# Design review: a helical minibinder for a bacterial GatB/YqeY domain

The binder covered two mostly helical regions of its target, a bacterial GatB/YqeY domain-containing protein. One was crowded with acidic and basic side chains. The other, nearer the C-terminus, offered methionine, leucine and isoleucine bordered by lysines and arginines.

Target sequence: MSLQSKISEDVKNALRNQEKLKLSVLRMLLASIKNRIIELKNKELPDEQIVAVIGSEIKKRRDAVYEFEKVGRQDAADAEKDEISILMDYMPAQLTEDQIISLIDNTISELSIESIKDLGKLMKSLMPKTRGKADGALVSKLVRKKLDNL

Starting binder sequence: NEAESFLEAIDEFYDFLDFSGAGSRETRRLFFELFREMIDKLREDGEISDREANALKRELKRKKRKFEAEAEEDLRRYLRRRDDD

A model of the two together, with the target as the first chain:
């Protein structure tokens, strides 16, 4: 079963089970998927492109959290976080912080990274390994920490 | 040669930010800070001239502004859709 088909089925299940928030989130997600299909003139998207659409929906909600927290609207920020949690269920298994650290350490060792001037080499190798599996802010913070301690 | 590696890393960075939501505001800020530090280190080590460092910083700033503008429009559209209940 494709990821797109699973999402469509889960919309029907959310409606039957009266899961109002999940239904709302998944309907917005399906609308975004349908817009991408129209752009590409396809009947369905491959799962990788579905993950990219989900990622875009998460990014927008993370940006909303930042803006709401900045102006003290914690109730609105928390609502966006709840929606992020729903969307994350459809993403590939996420790397733990320890797994991200191990990837960074291994990449630094494999490429003989010596300082921040090797950042291009580091990121070029690291990014495909973390794509869709890790929060970019966490990856960035851990990379900075590792490069500072070289 | 390191300037070429920097430009390649920027292109990989944009591809990563477009994929899977890694391009949140905090992610963008932290990545662009890292690349700025890379430029400074290359200049300090004499691997690029001051002129080359300034050109790379202008390019980095231009790419950051372009991506931020796109992300701000996406957020604005998202918030509008939410309010259209």
């Amino acid at each position: 079963m494709s990821l797109q088909s699973k999402i469509s089925e889960d919309v029907k299940n959310a409606l039957r089970n009266q899961e109002k928030l999940k239904l709302s989130v998944l309907r917005m997600l399906l609308a975004s998927i349908k817009n991408r299909i129209i752009e590409l003139k396809n009947k369905e998207l491959p799962d990788e492109q579905i993950v990219a659409v989900i990622g875009s929906e998460i990014k927008k909600r993370r940006d909303a959290v930042y803006e709401f927290e900045k102006v003290g609207r914690q109730d609105a920020a928390d609502a966006e976080k709840d929606e992020i949690s729903i969307l994350m269920d459809y993403m590939p298994a996420q790397l733990t912080e320890d797994q991200i650290i191990s990837l960074i350490d291994n990449t630094i060792s494999e490429l003989s990274i010596e300082s921040i001037k090797d950042l291009g080499k580091l990121m070029k190798s690291l990014m495909p390994k973390t794509r869709g599996k890790a929060d970019g802010a966490l990856v960035s913070k851990l990379v900075r920490k590792k490069l500072d301690n070289l | 040669n390191e300037a070429e590696s920097f430009l390649e890393a920027i292109d990989e960075f944009y591809d990563f930010l477009d994929f899977s939501g890694a391009g949140s505001r905090e992610t963008r800020r932290l990545f662009f800070e890292l690349f700025r530090e890379m430029i400074d280190k290359l200049r300090e080590d004499g691997e690029i001239s001051d002129r080359e460092a300034n050109a790379l910083k202008r390019e980095l700033k231009r790419k950051k502004r372009k991506f931020e503008a796109e992300a701000e429009e996406d957020l604005r559209r998202y918030l509008r859709r939410r309010d259209d209940d």

The binder had 85 residues in three helices. Helix 1 reached across both regions, helix 2 lay mainly along the C-terminal one, and helix 3 met the charged one around target Lys60, Arg61 and Glu80. All structures and binding effects described here were computed, and none was measured. Each mutant was built from the current lead, the best design up to that point, and compared with it.

## Tyr16, Gln47 and Glu78

Tyrosine in place of Phe16, glutamine in place of Glu47 and glutamate in place of Tyr78 were together predicted to be neutral, and were not kept. Tyr16 held target Met127 but not Arg131, and Gln47 lost the salt bridge to target Lys117. Glu78 traded the ring's packing and hydrogen bonds for a salt bridge to target Arg61, while sitting near the target's like-charged Glu80 and Glu83. Gains and losses may have cancelled.

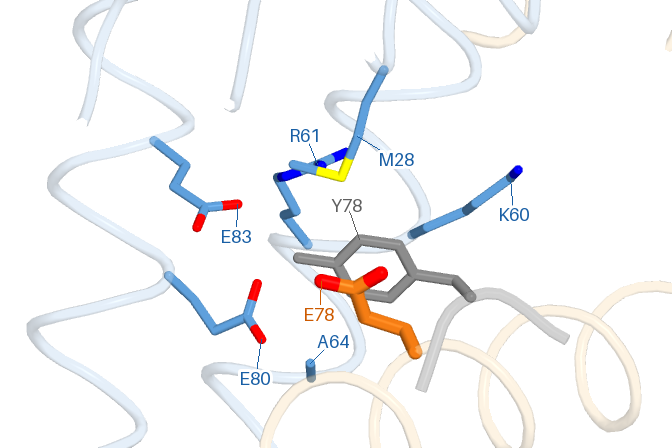
Glutamate (orange) in place of Tyr78 (gray), with target residues including Arg61, Glu80 and Glu83 in blue. Throughout, dashed lines are the polar contacts of just the one model drawn; the discussion ignores those that don't recur across predictions.

## Gly22 and Gln85

With glycine in place of Ala22 and glutamine in place of Asp85, the mutant outperformed the starting design in silico and became the current lead. Gln85 rested against target Met28, whereas the aspartate had no lasting partner. Loop position 22 only grazed the target with either residue. The new terminal contact or a more flexible turn could have been responsible.

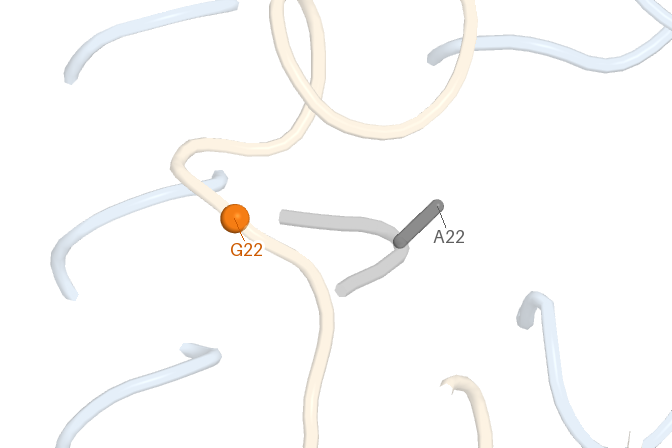
Glycine in place of Ala22, with the old binder overlaid on the new pose and no target residue near enough to show.

## Met13, Asp30 and Ala34

Methionine in place of Phe13, aspartate in place of Leu30 and alanine in place of Leu34 had a negative predicted effect. Leu30 had covered target Ala137, Ser140 and Lys141, but Asp30 held none of them. Ala34 retained target Arg144 and lost Ile116 and Ser140. Although Met13 reached more of the target than the phenylalanine had, this probably could not repay the nonpolar surface removed from helix 2.

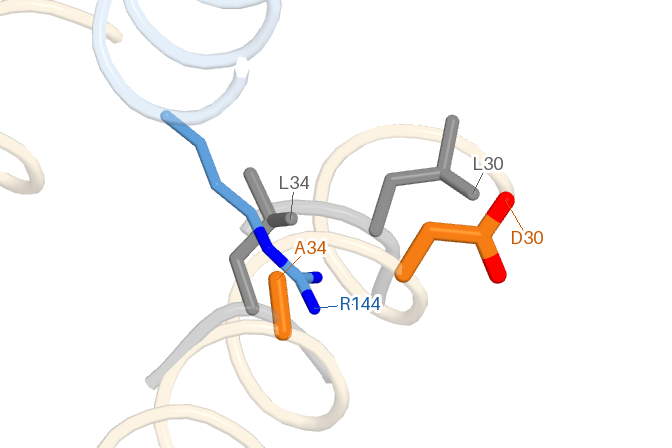
Alanine in place of Leu34 and aspartate in place of Leu30, with target Arg144 and the old binder overlaid on the new pose.

## Phe12, Trp78 and Tyr82

A mutant with phenylalanine in place of Glu12, tryptophan in place of Tyr78 and tyrosine in place of Arg82 was predicted to bind worse. Phe12 added contact with target Met127, but Trp78 lacked the hydrogen bond to target Arg61. Tyr82 exchanged salt bridges with target Glu80 and Glu83 for packing and a hydrogen bond to Glu80. Aromatic bulk seemed a poor substitute for polar pairing on this charged patch.

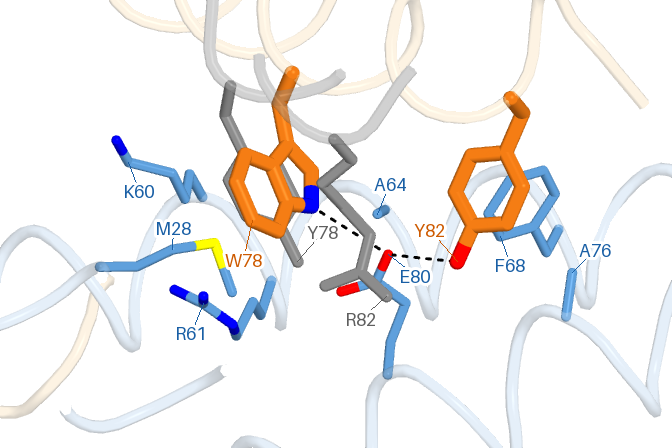
Tryptophan in place of Tyr78 and tyrosine in place of Arg82, near target Arg61, Phe68 and Glu80.

## His31, Lys33 and Gln34

Histidine in place of Phe31, lysine in place of Glu33 and glutamine in place of Leu34 were predicted to be deleterious. His31 hydrogen-bonded to target Ser140 and the Gly136 backbone, but left the target's Met123 and Met127. Reversing the charge at position 33 removed the salt bridge to target Arg144, and Gln34 only skimmed the surface. The new hydrogen bonds apparently did not make up for these losses.

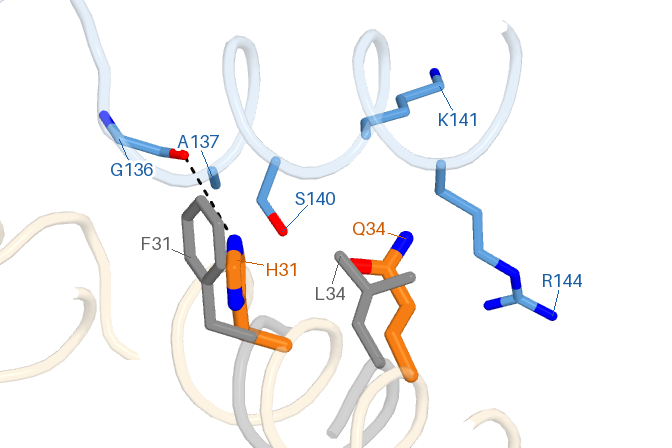
Histidine in place of Phe31 and glutamine in place of Leu34, near target Gly136, Ser140 and Arg144, with the old binder overlaid.

## Asn21, Ile23 and Leu82

The combination of asparagine in place of Gly21, isoleucine in place of Gly23 and leucine in place of Arg82 underperformed in silico. Asn21 gained hydrogen bonds with target Arg62 and Gln94, while Ile23 found little to touch. Leu82 could not keep the salt bridges to target Glu80 and Glu83. Either that loss or strain in the loop was a plausible cause, since glycine permits backbone angles that other residues resist.

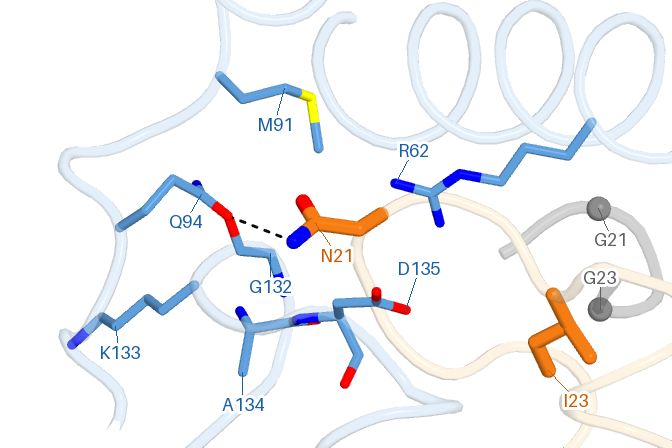
Asparagine in place of Gly21 and isoleucine in place of Gly23, near target Arg62 and Gln94, with the old binder overlaid.

## Ile16, Ser19 and Asn75

For isoleucine in place of Phe16, serine in place of Phe19 and asparagine in place of Leu75, the predicted effect was negative. Ile16 kept target Met127 but lost Gly136. Phe19 had lain against target Val51, Arg131 and Gly132, and Leu75 against target Asp63 and Ala64, whereas their polar successors made only glancing contact. Packing thinned at every replaced site, so the cost may have been shared.

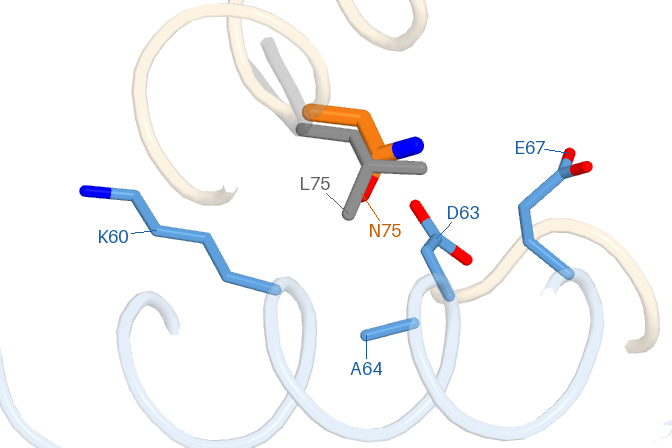
Asparagine in place of Leu75, beside target Lys60, Asp63, Ala64 and Glu67.

## Met13, Leu37 and Val67

Methionine in place of Phe13, leucine in place of Glu37 and valine in place of Phe67 were predicted to be beneficial, and all three passed into the current lead. Glu37 had formed a salt bridge with target Arg144 but lay close to the target's Asp148. Leu37 fitted against target Ile116 and Arg144, perhaps relieving repulsion while matching the arginine's nonpolar stem. Met13 only brushed target Met123, and position 67 stayed off the interface, so contacts did not explain any contribution from those two.

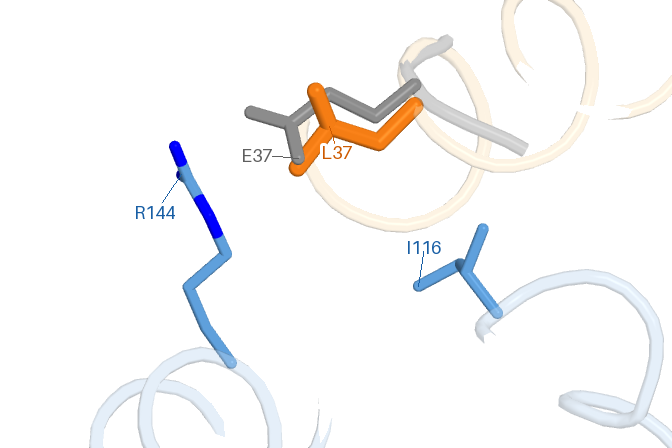
Leucine in place of Glu37, with target Ile116 and Arg144.

## Tyr19, Met47 and Lys71

With tyrosine in place of Phe19, methionine in place of Glu47 and lysine in place of Ala71, the binder was predicted to bind far worse. Tyr19 lost target Glu48 and Val51, Met47 gave up the salt bridge to target Lys117, and Lys71 found no stable partner. That bridge had also disappeared in the neutral Gln47 mutant, so the contacts left the size of this drop unexplained.

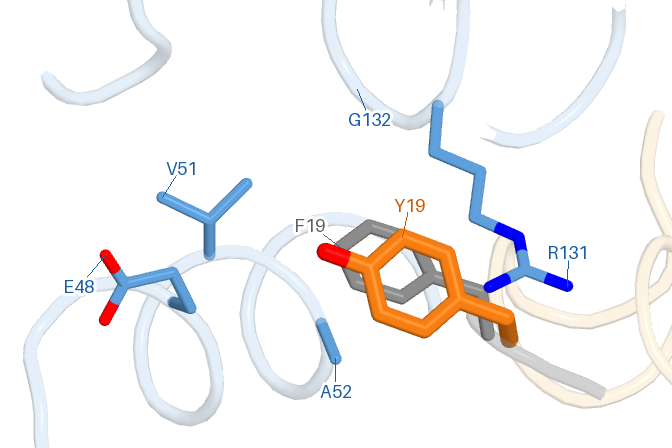
Tyrosine in place of Phe19, near target Glu48, Val51, Ala52 and Arg131.

## Asn21 and Glu27

Asparagine in place of Gly21, paired with glutamate in place of Thr27, underperformed the current lead in silico. Asn21 touched target Ser56 but lost the glycine's backbone hydrogen bond to target Lys59. Glu27 gained a salt bridge to that lysine, and its hydrogen bond went to the target backbone at Gly136 rather than Ala137. It also came near target Asp135, where repulsion may have offset the gain.

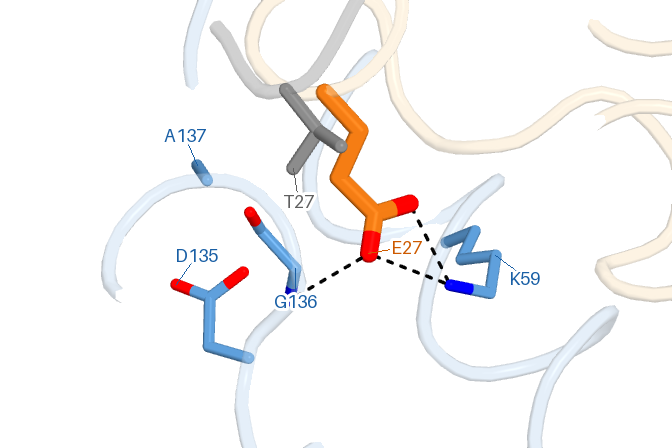
Glutamate in place of Thr27, among target Lys59, Asp135, Gly136 and Ala137.

## Asp12, Met25 and Met37

Aspartate in place of Glu12, methionine in place of Arg25 and methionine in place of Leu37 were jointly predicted to be deleterious. The shorter Asp12 no longer reached target Met123 or Lys124. Met25 preserved its backbone hydrogen bond to target Asp63, but lost the arginine's packing and hydrogen bond with target Tyr66. Met37 let go of target Ile116. Any of these losses could have mattered.

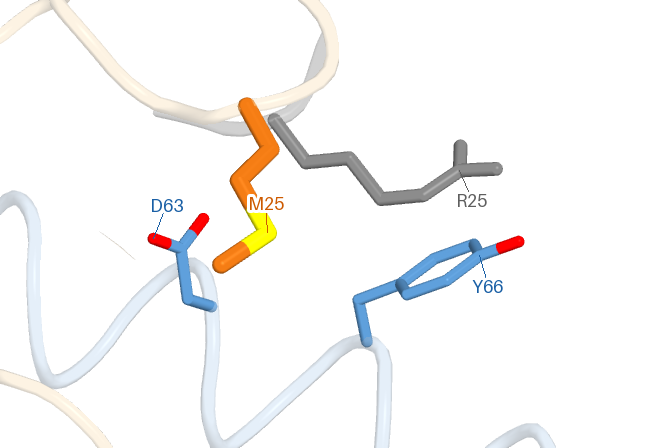
Methionine in place of Arg25, beside target Asp63 and Tyr66.

## Val42 and Ile78

Valine in place of Leu42 and isoleucine in place of Tyr78 gave a negative predicted effect. Val42 still touched target Lys117. Ile78 lay against target Lys60 and Ala64, without the tyrosine's reach to Met28 or its hydrogen bonds to Arg61 and Glu80. Since the neutral Glu78 mutant had kept a polar link to target Arg61 and the Trp78 mutant had not, that link may have been what counted.

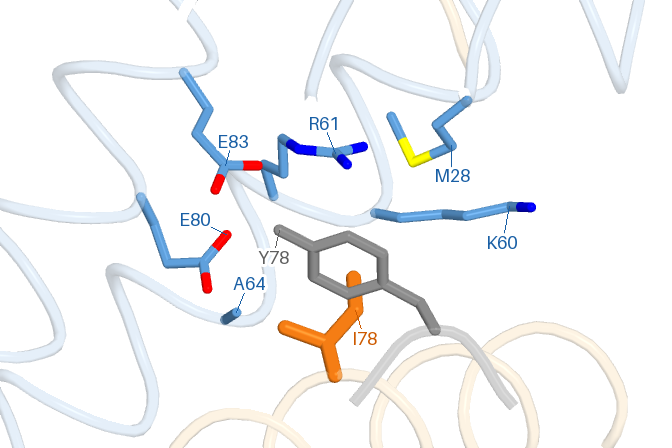
Isoleucine in place of Tyr78, near target Lys60, Arg61, Ala64 and Glu80.

## Tyr15 and Glu27

The mutant carrying tyrosine in place of Asp15 and glutamate in place of Thr27 was predicted to bind worse. Position 15 gained only a faint contact with target Arg131. Glu27 again lost the hydrogen bond to target Ala137 and approached target Asp135. Its poor showing with two different partners suggested that an acid was unsuited here, although it was never tested alone.

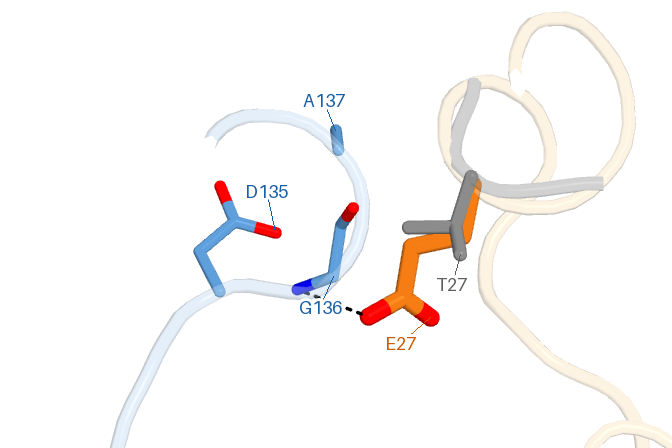
Glutamate in place of Thr27, with target Asp135, Gly136 and Ala137.

## Leu20 and Tyr81

Together, leucine in place of Ser20 and tyrosine in place of Arg81 underperformed in silico. Ser20 had nestled against target Gly55, while Leu20 made no lasting contact. Tyr81 removed a positive charge near target Lys60 and gained contact with target Met28, which looked favorable. The likelier cost was therefore leucine's bulk at the end of helix 1.

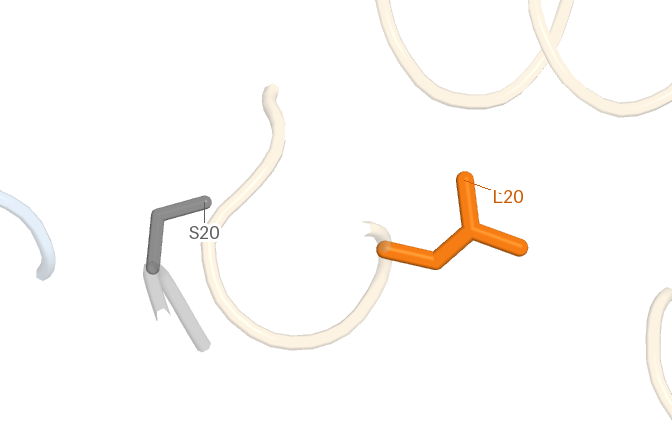
Leucine in place of Ser20, with the old binder overlaid on the new pose and no target residue close enough to draw.

## Pro20, Ile30 and Trp31

Proline in place of Ser20, isoleucine in place of Leu30 and tryptophan in place of Phe31 were predicted to be deleterious. Pro20 lost target Gly55, Ile30 lost target Ala137, and Trp31 lost target Met127. Both helix 2 replacements were hydrophobic, which suggested that shape mattered too, though proline may also have distorted helix 1.

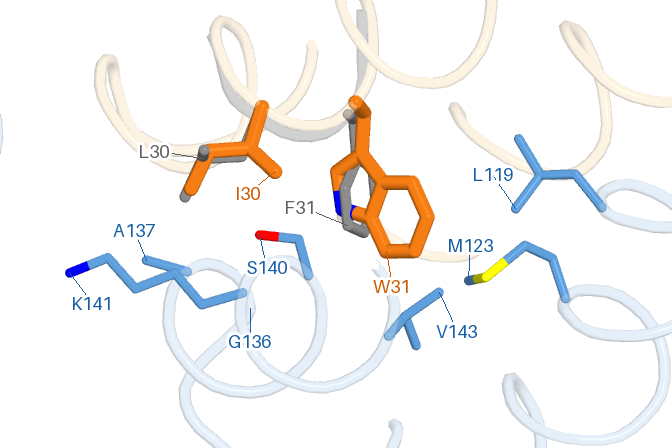
Tryptophan in place of Phe31 and isoleucine in place of Leu30, near target Met123, Ala137, Ser140 and Lys141.

## Ala12 and Leu25

With alanine in place of Glu12 and leucine in place of Arg25, the predicted effect was negative. Ala12 fell short of target Met123 and Lys124, and Leu25 kept its backbone bond to target Asp63 but lost Tyr66. New hydrogen bonds from binder Arg81 to target Met28 and Ser32 apparently did not compensate. Positions 12 and 25 had again changed together, so their effects could not be separated.

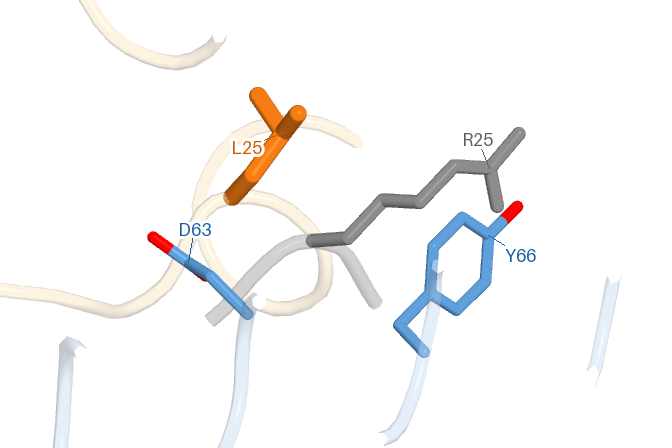
Leucine in place of Arg25, next to target Asp63 and Tyr66.

## The resulting design and the target's preferences

The best design carried Met13, Gly22, Leu37, Val67 and Gln85, and was predicted to bind far better than the starting binder.

Final binder sequence: NEAESFLEAIDEMYDFLDFSGGGSRETRRLFFELFRLMIDKLREDGEISDREANALKRELKRKKRKVEAEAEEDLRRYLRRRDDQ

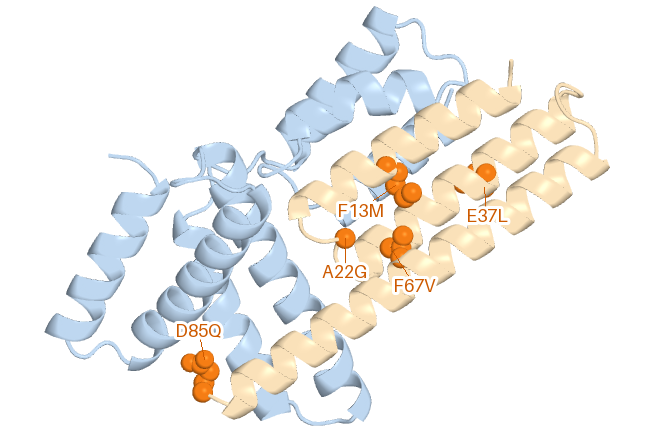
The whole final complex, with the target pale blue, the binder pale orange and the side chains that differ from the start as orange spheres.

Because replacements always came in groups, the preferences at single positions were inferences. The predictions favored a nonpolar face on helix 2, with Leu30, Phe31, Leu34 and Leu37 covering target Ile116, Leu119, Met123, Met127 and the stretch from Ala137 to Arg144. Binder Glu33 and Asp45 flanked it, paired with target Arg144 and Lys117. On helix 1 they favored an aromatic ring at 16, phenylalanine at 19, the reach of Glu12 and a small serine at 20, followed by a glycine-rich loop.

Elsewhere the predictions favored specific polar partners: Arg25 for target Tyr66, Thr27 for the backbone of target Ala137, a side chain at 78 able to bond with target Arg61, and Arg82 for target Glu80 and Glu83. They argued against polar, shortened or reshaped residues at 30, 31 and 34, an acid beside target Asp135, bulk at or just after the end of helix 1, and trading Arg82's salt bridges for an uncharged side chain.